Designing a small binder for histidinol-phosphate aminotransferase

A phenylalanine followed by two prolines marks a surface loop of histidinol-phosphate aminotransferase from Enterobacterales. This loop, a second loop and the strands nearby form the site for a 78-residue helical minibinder. The structures and effects on binding described here are a model's presumably reasonable guesses, and none is measured.

Target sequence: MDAALASLHDDAFVTYSKKSNDTSRQILLQALDALNLDYLPSEANFVFFKLNTPLAAFQQQMKQAGILVGRAFPPADDWCRISLGTPQEMTFVAHTLKQFRSQKQL

Starting binder sequence: SDLARVLAAIRRLGKKDPSMRRFFKLMVRYMKKEGLLPEAVTPETRDDVKEVLEEEDEEYYTEEEYESVIEFVELIRQ

Modelled complex:
Amino acid sequence: MDAALASLHDDAFVTYSKKSNDTSRQILLQALDALNLDYLPSEANFVFFKLNTPLAAFQQQMKQAGILVGRAFPPADDWCRISLGTPQEMTFVAHTLKQFRSQKQL
Amino acid sequence: SDLARVLAAIRRLGKKDPSMRRFFKLMVRYMKKEGLLPEAVTPETRDDVKEVLEEEDEEYYTEEEYESVIEFVELIRQ
């Protein structure tokens, strides 16, 4: 979210961002694994994964929880993009996904 | 490259998800047209890419689908 401001410290920012992204990615991927959701393996600064529910409904539920998720990528309409944030942010996202599953909303 | 690994993964997912298979085909055609098509990481991906490029089908893709795949490829290439 605030990565653009941190980019003023090129070398330190690059090292920090890569380490933070790797940790953040693993937090989210571990949650997706636990939820048995398919995802795209990538080194990108986002995760792309398949929902069992319509994306529009999921986007609304996530927005109400304070999380903005990516737009649709037709024809892969049931797939969702989440940009990697800090490990703390991804921990909140992982928790939220698990709550949705327990409520049969995912 | 990351694009090559992603293409192979999308190919594999498309075996069980028709919408992802459609995404794979559009991605292959777009990347070929733009000179972005990477060398395949597996023989299976090479064969499926060749099959897509040799198809004489009249598949219709919406403008939104084209824009989606273009954006997706650019996000991976960043």

Each variant makes one change to the binder and is compared with the best design so far, initially the starting sequence.

The binder's D2, in helix 1, lies against target S42 and E43, hydrogen bonding to S42 and the E43 backbone. Does D2N improve binding?

Prediction: No, a large regression. Asparagine only grazes the target's P41 to A44 stretch, and binder F72 loses contact with target F46. Since the shape hardly changes, the hydrogen bonds probably depend on aspartate's charged carboxylate.

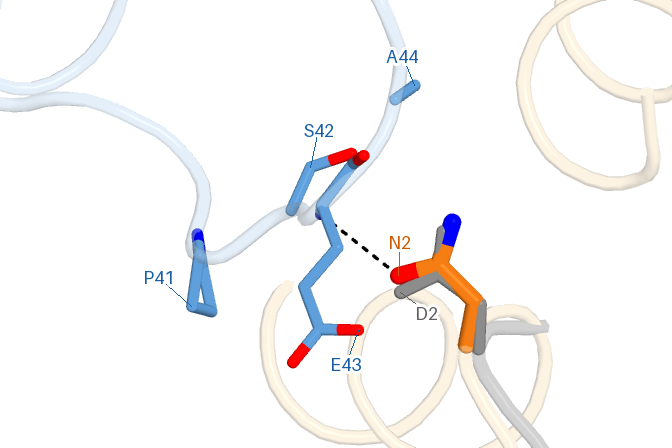
D2N near target P41 to A44, with the old side chain gray, the new one orange and target residues blue. Each close-up shows one of several predicted models, with close polar atoms joined by dashes; the discussion ignores those that don't recur across predictions.

The binder's V6, a turn along, rests on target S42. How does V6Y affect complex formation?

Prediction: Complex formation is strongly disfavoured. Tyrosine reaches target L40 and P41 and bonds to the P41 backbone, but binder D2 loses its hydrogen bonds. The bulky ring may push the start of helix 1 out of position.

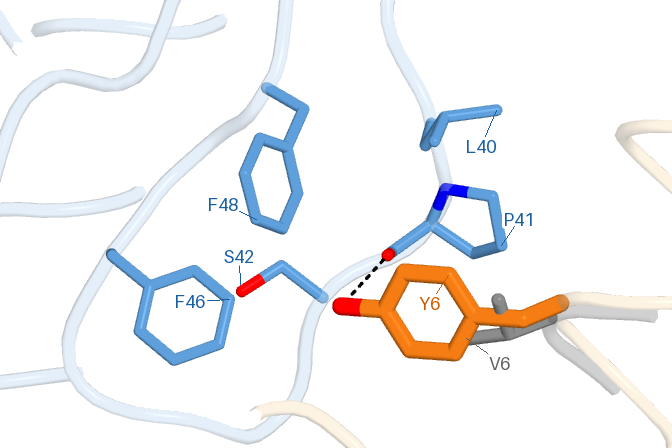
V6Y with target L40, P41 and S42.

The binder's I76, in helix 4, touches F46 on a target strand. Is the I76L variant a tighter or a looser binder?

Prediction: Tighter. Leucine keeps that contact, although salt bridges from binder K16 and D17 to target D38 and K50 disappear. The contacts do not explain the gain; leucine may simply suit the helix better. I76L is carried forward.

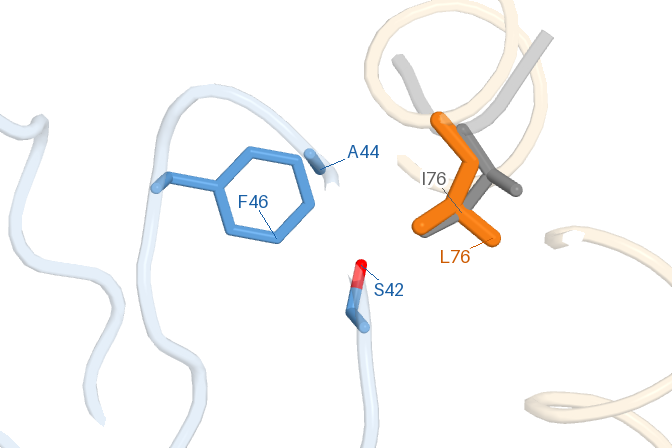
I76L with target S42, A44 and F46.

The binder's F72, in helix 4, nestles among target L40, F46, F48 and F73. Is F72W an improvement in binding?

Prediction: No, a major setback. Tryptophan meets the same residues and salt bridges form elsewhere, but binder F23, S68 and L75 lose contacts with the target's F73 loop. The larger ring probably crowds this hydrophobic patch.

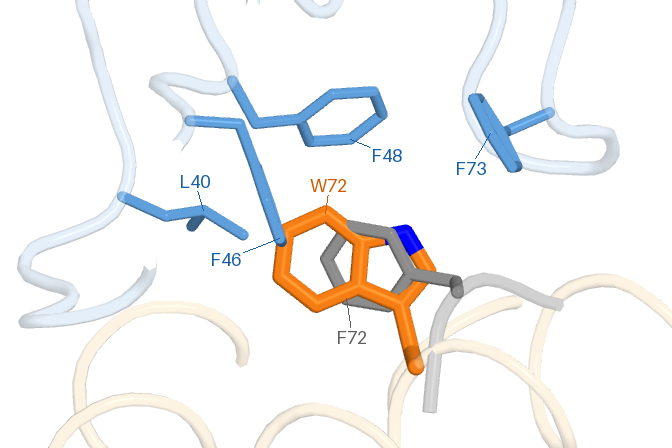
F72W among target L40, F46, F48 and F73.

The binder's F23, in helix 2, covers target P75 and A76. What does F23Q do to complex formation?

Prediction: The complex is heavily disfavoured. Glutamine retains only target P75, while binder F72 and L76 part from target F46. A flexible amide seems a poor substitute for a flat, nonpolar ring against proline.

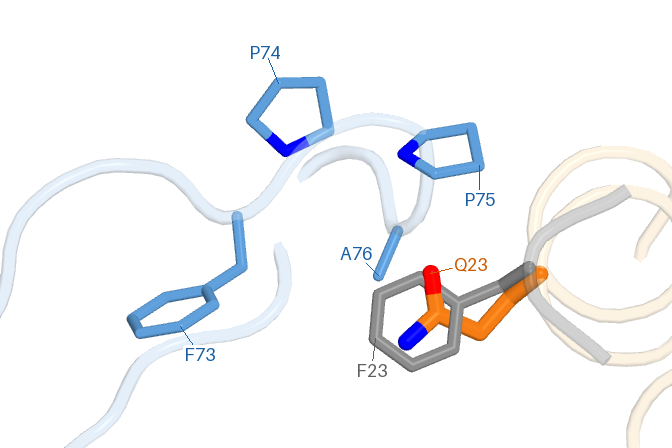
F23Q beside target P75 and A76.

The binder's E65, in helix 4, leans on target P74 and P75. Does E65Y bind more tightly or more loosely?

Prediction: Neither; affinity is about the same. Tyrosine touches both prolines, and binder S19 trades its hydrogen bond to the target's P75 backbone for simple contact. The ring apparently offers no net advantage, and E65 stays.

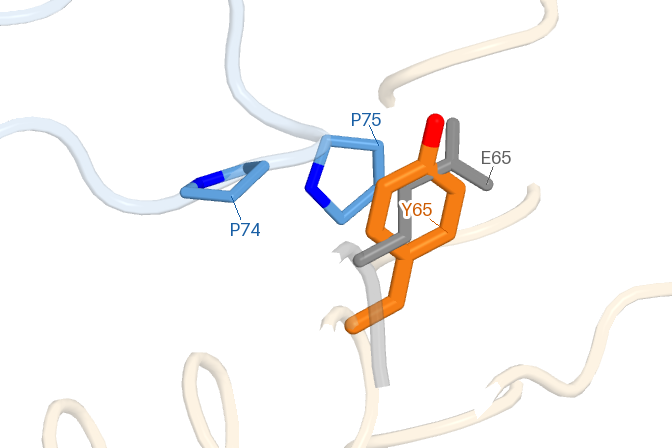
E65Y beside target P74 and P75.

The binder's S68, in helix 4, sits against target F73 and P74 and hydrogen bonds to the P74 backbone. Does S68G improve binding?

Prediction: No, binding is far worse. Glycine merely brushes target F73, and binder S19, M20 and F23 lose contacts with the same loop. The missing hydroxyl likely helps hold that loop against the binder.

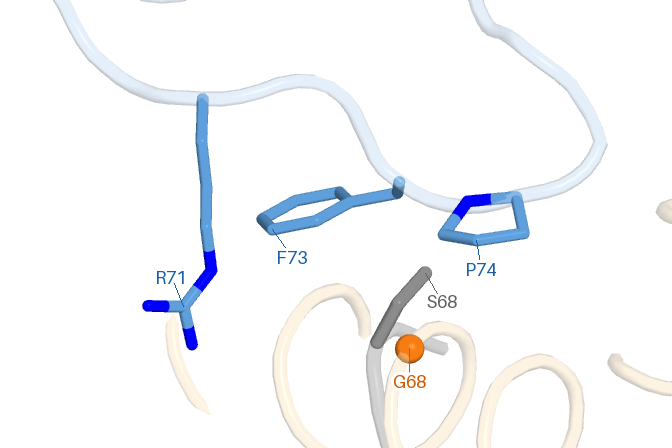
S68G near target R71, F73 and P74.

S68V replaces the same serine, with its bond to target P74, by a branched nonpolar residue. How does complex formation respond?

Prediction: It is strongly disfavoured. Valine touches target F73 and P74 but cannot make the hydrogen bond, and binder E71 and L75 come away from target F73. Contact alone appears unable to replace the hydroxyl.

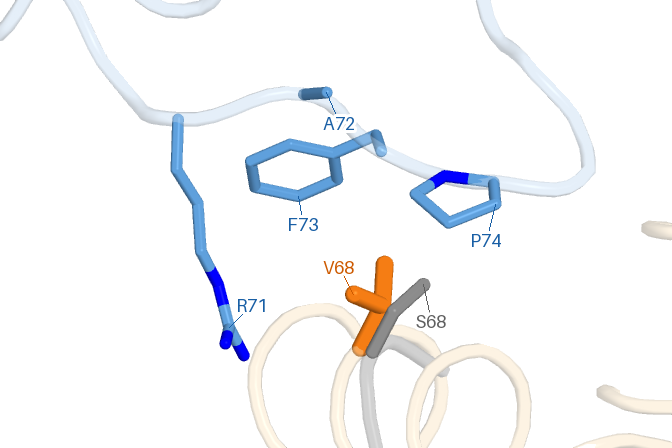
S68V near target R71 to P74.

F23S puts a small polar residue where the binder's ring covers target P75 and A76. Is this variant tighter or looser?

Prediction: Much looser. Serine scarcely reaches either residue, and binder S19 and M20 lose contacts with them too. As with glutamine, losing the ring seems to unsettle its neighbours.

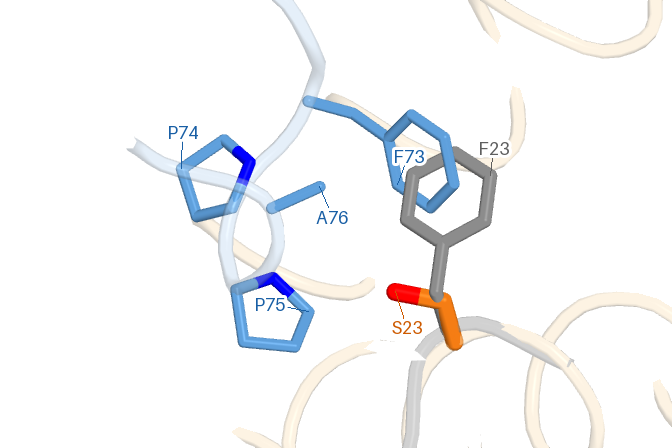
F23S beside target P75 and A76.

D2T offers a hydroxyl in place of the binder carboxylate that bonds to target S42 and E43. Is binding improved?

Prediction: No, a regression. Threonine makes only faint contact with them and neither hydrogen bond survives, again suggesting that a neutral polar group is insufficient.

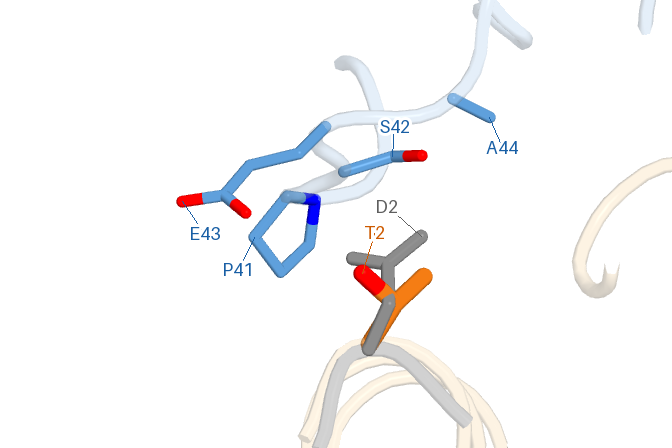
D2T near target S42 and E43.

The binder's S19, in helix 2, hydrogen bonds to the backbone of target P75. What is the effect of S19M on complex formation?

Prediction: It is essentially unaffected. Methionine lies against target P75 without the bond, and binder R5 loses a salt bridge to target E43. Nonpolar contact may offset those losses. S19 is kept.

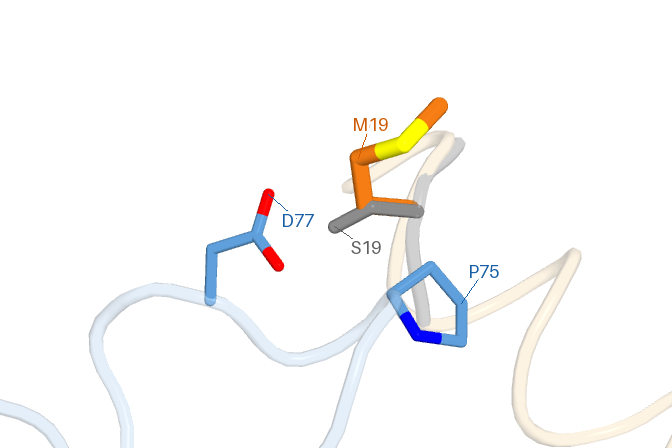
S19M near target P75 and D77.

D2K reverses the binder's charge where aspartate bonds to target S42 and the backbone of acidic E43. Tighter or looser?

Prediction: Looser. Lysine just skims target E43 and A44 and forms no salt bridge. This spot seems to need a short, charged hydrogen bond acceptor, which lysine is not.

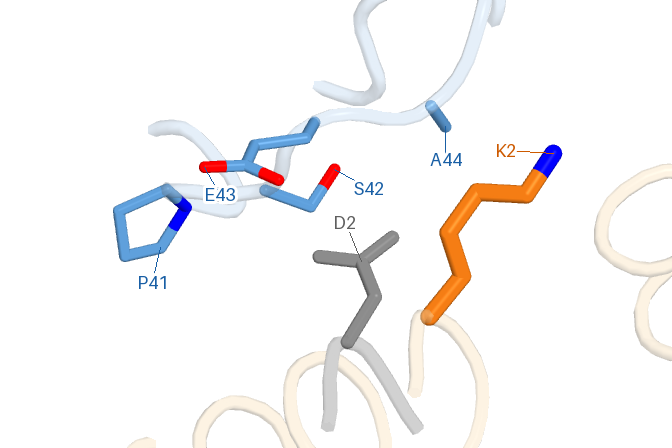
D2K near target E43 and A44.

F23R exchanges the binder's ring over target P75 and A76 for a long, charged side chain. Does binding improve?

Prediction: No, a steep decline. Arginine touches target F73 and bonds to the backbone of F73 and P74, but binder S19, M20 and R22 lose contacts with target P75 or A76. The new bonds apparently cannot replace nonpolar cover there.

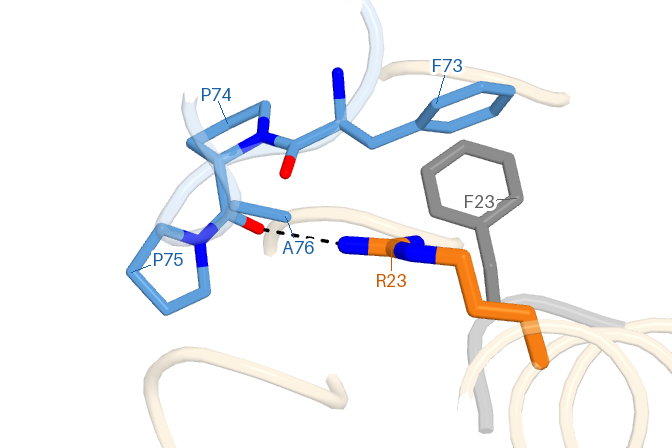
F23R along target F73 to A76.

The binder's R46, in helix 3, has no lasting contact with the target. How does R46Y affect complex formation?

Prediction: It is about unchanged. Tyrosine makes no lasting contact either, so the position is presumably too remote to matter. R46 remains.

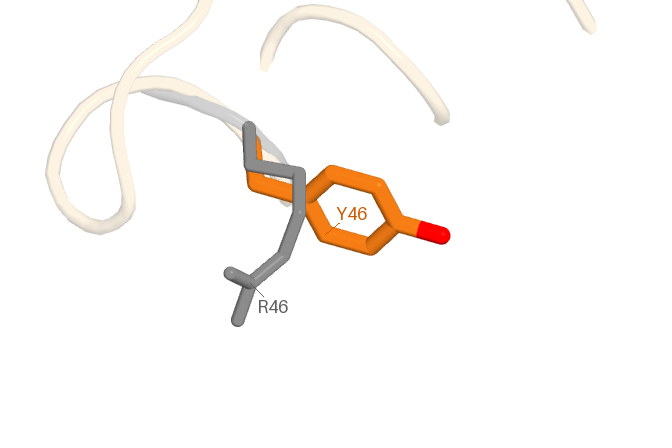
R46Y, with no target residue close enough to draw.

F72S shrinks the binder residue that sits among target L40, F46, F48 and F73. Is the variant tighter or looser?

Prediction: Far looser. Serine keeps only a glancing contact with target F73, and binder L75 loses target F73 and R81. Together with the tryptophan result, this suggests a patch that needs filling and is sized for phenylalanine.

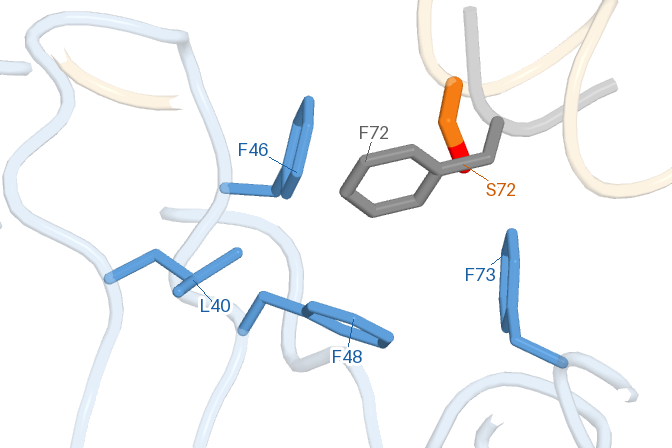
F72S among target L40, F46, F48 and F73.

S68D places a carboxylate where the binder's serine touches target F73 and bonds to the P74 backbone. Is this an improvement?

Prediction: No, a large regression. Aspartate forms a salt bridge with target R71 but gives up the serine's contacts. Like glycine and valine, it has no side-chain hydrogen to donate to a backbone carbonyl, the likely shared weakness.

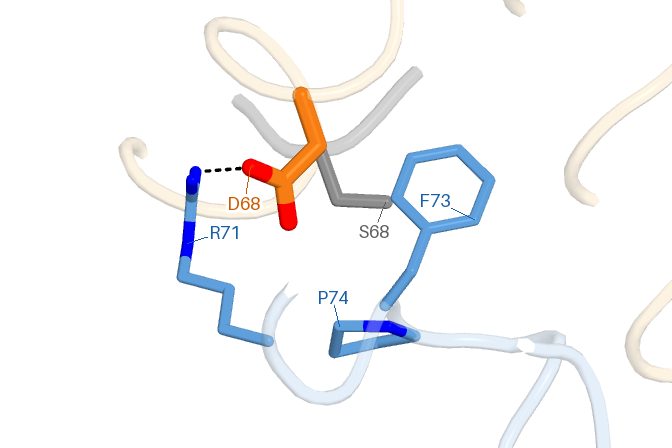
S68D near target R71, F73 and P74.

The binder's E64, in helix 4, touches target P74. What does E64Q do to complex formation?

Prediction: It makes little difference. Glutamine keeps the contact, which probably does not rely on charge. E64 is retained.

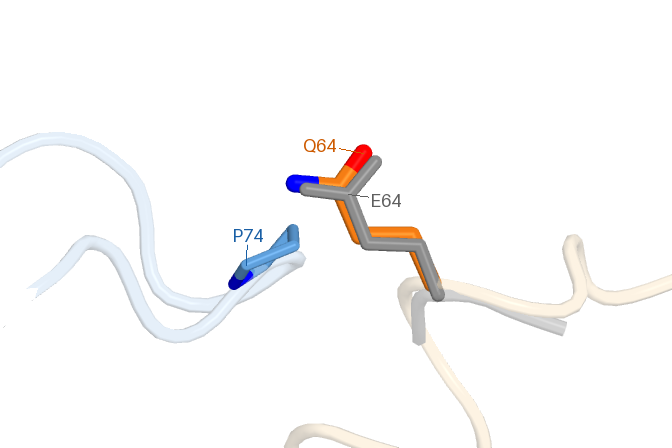
E64Q beside target P74.

The binder's L13, in helix 1, touches only target W79 in the best design so far. Does L13F bind more tightly or more loosely?

Prediction: More tightly. Phenylalanine spans target D38, L40 and W79, and binder S19 gains contact with target D77. The broader ring likely fills spare room beside the tryptophan. L13F is carried forward.

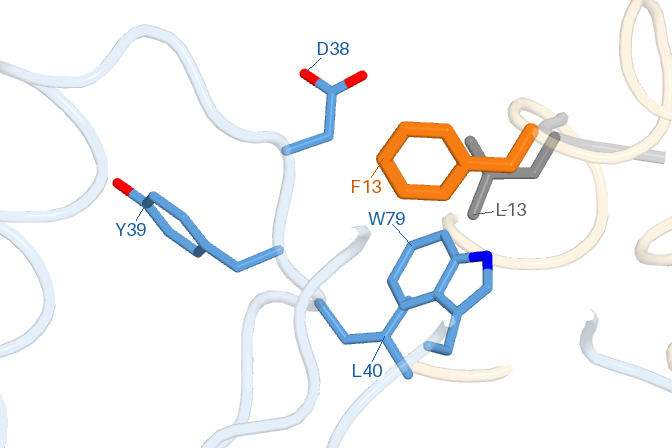
L13F with target D38, Y39, L40 and W79.

The best design overall combines I76L and L13F. It is predicted to bind far better than the starting design, and its interface is modelled with confidence.

Final binder sequence: SDLARVLAAIRRFGKKDPSMRRFFKLMVRYMKKEGLLPEAVTPETRDDVKEVLEEEDEEYYTEEEYESVIEFVELLRQ

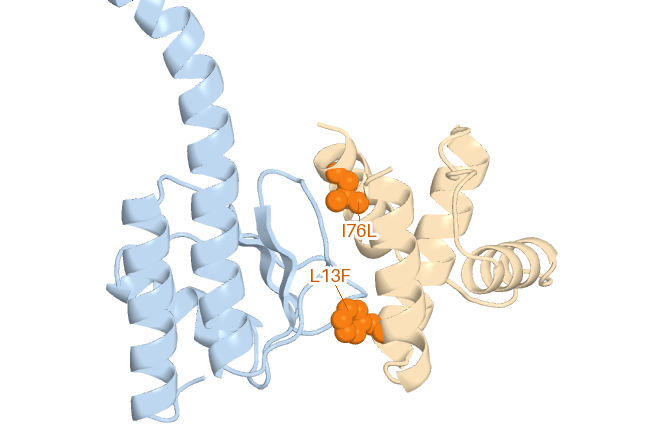
The final complex, with the target pale blue, the binder pale orange and the changed side chains, L13F and I76L, as orange spheres.

The predictions favour a closely fitted hydrophobic centre. Phenylalanine at binder position 72 suits the patch of target L40, F46, F48 and F73, with leucine at binder position 76 against target F46. Further phenylalanines at binder positions 13 and 23 cover target W79 and the P75 and A76 pair, respectively.

Around that centre, they favour short polar side chains that reach the target's backbone: aspartate at binder position 2 for target S42 and E43, and serine at binder position 68 for target P74. Binder positions 19, 46, 64 and 65 each tolerate the one alternative tried.

The changes to avoid, on these predictions, are a bulky ring at binder position 6, a much larger or smaller residue at 72, a polar residue at 23, and loss of the hydrogen bonds at 2 or 68. A new salt bridge or hydrogen bond is not expected to help when it costs the fit around it.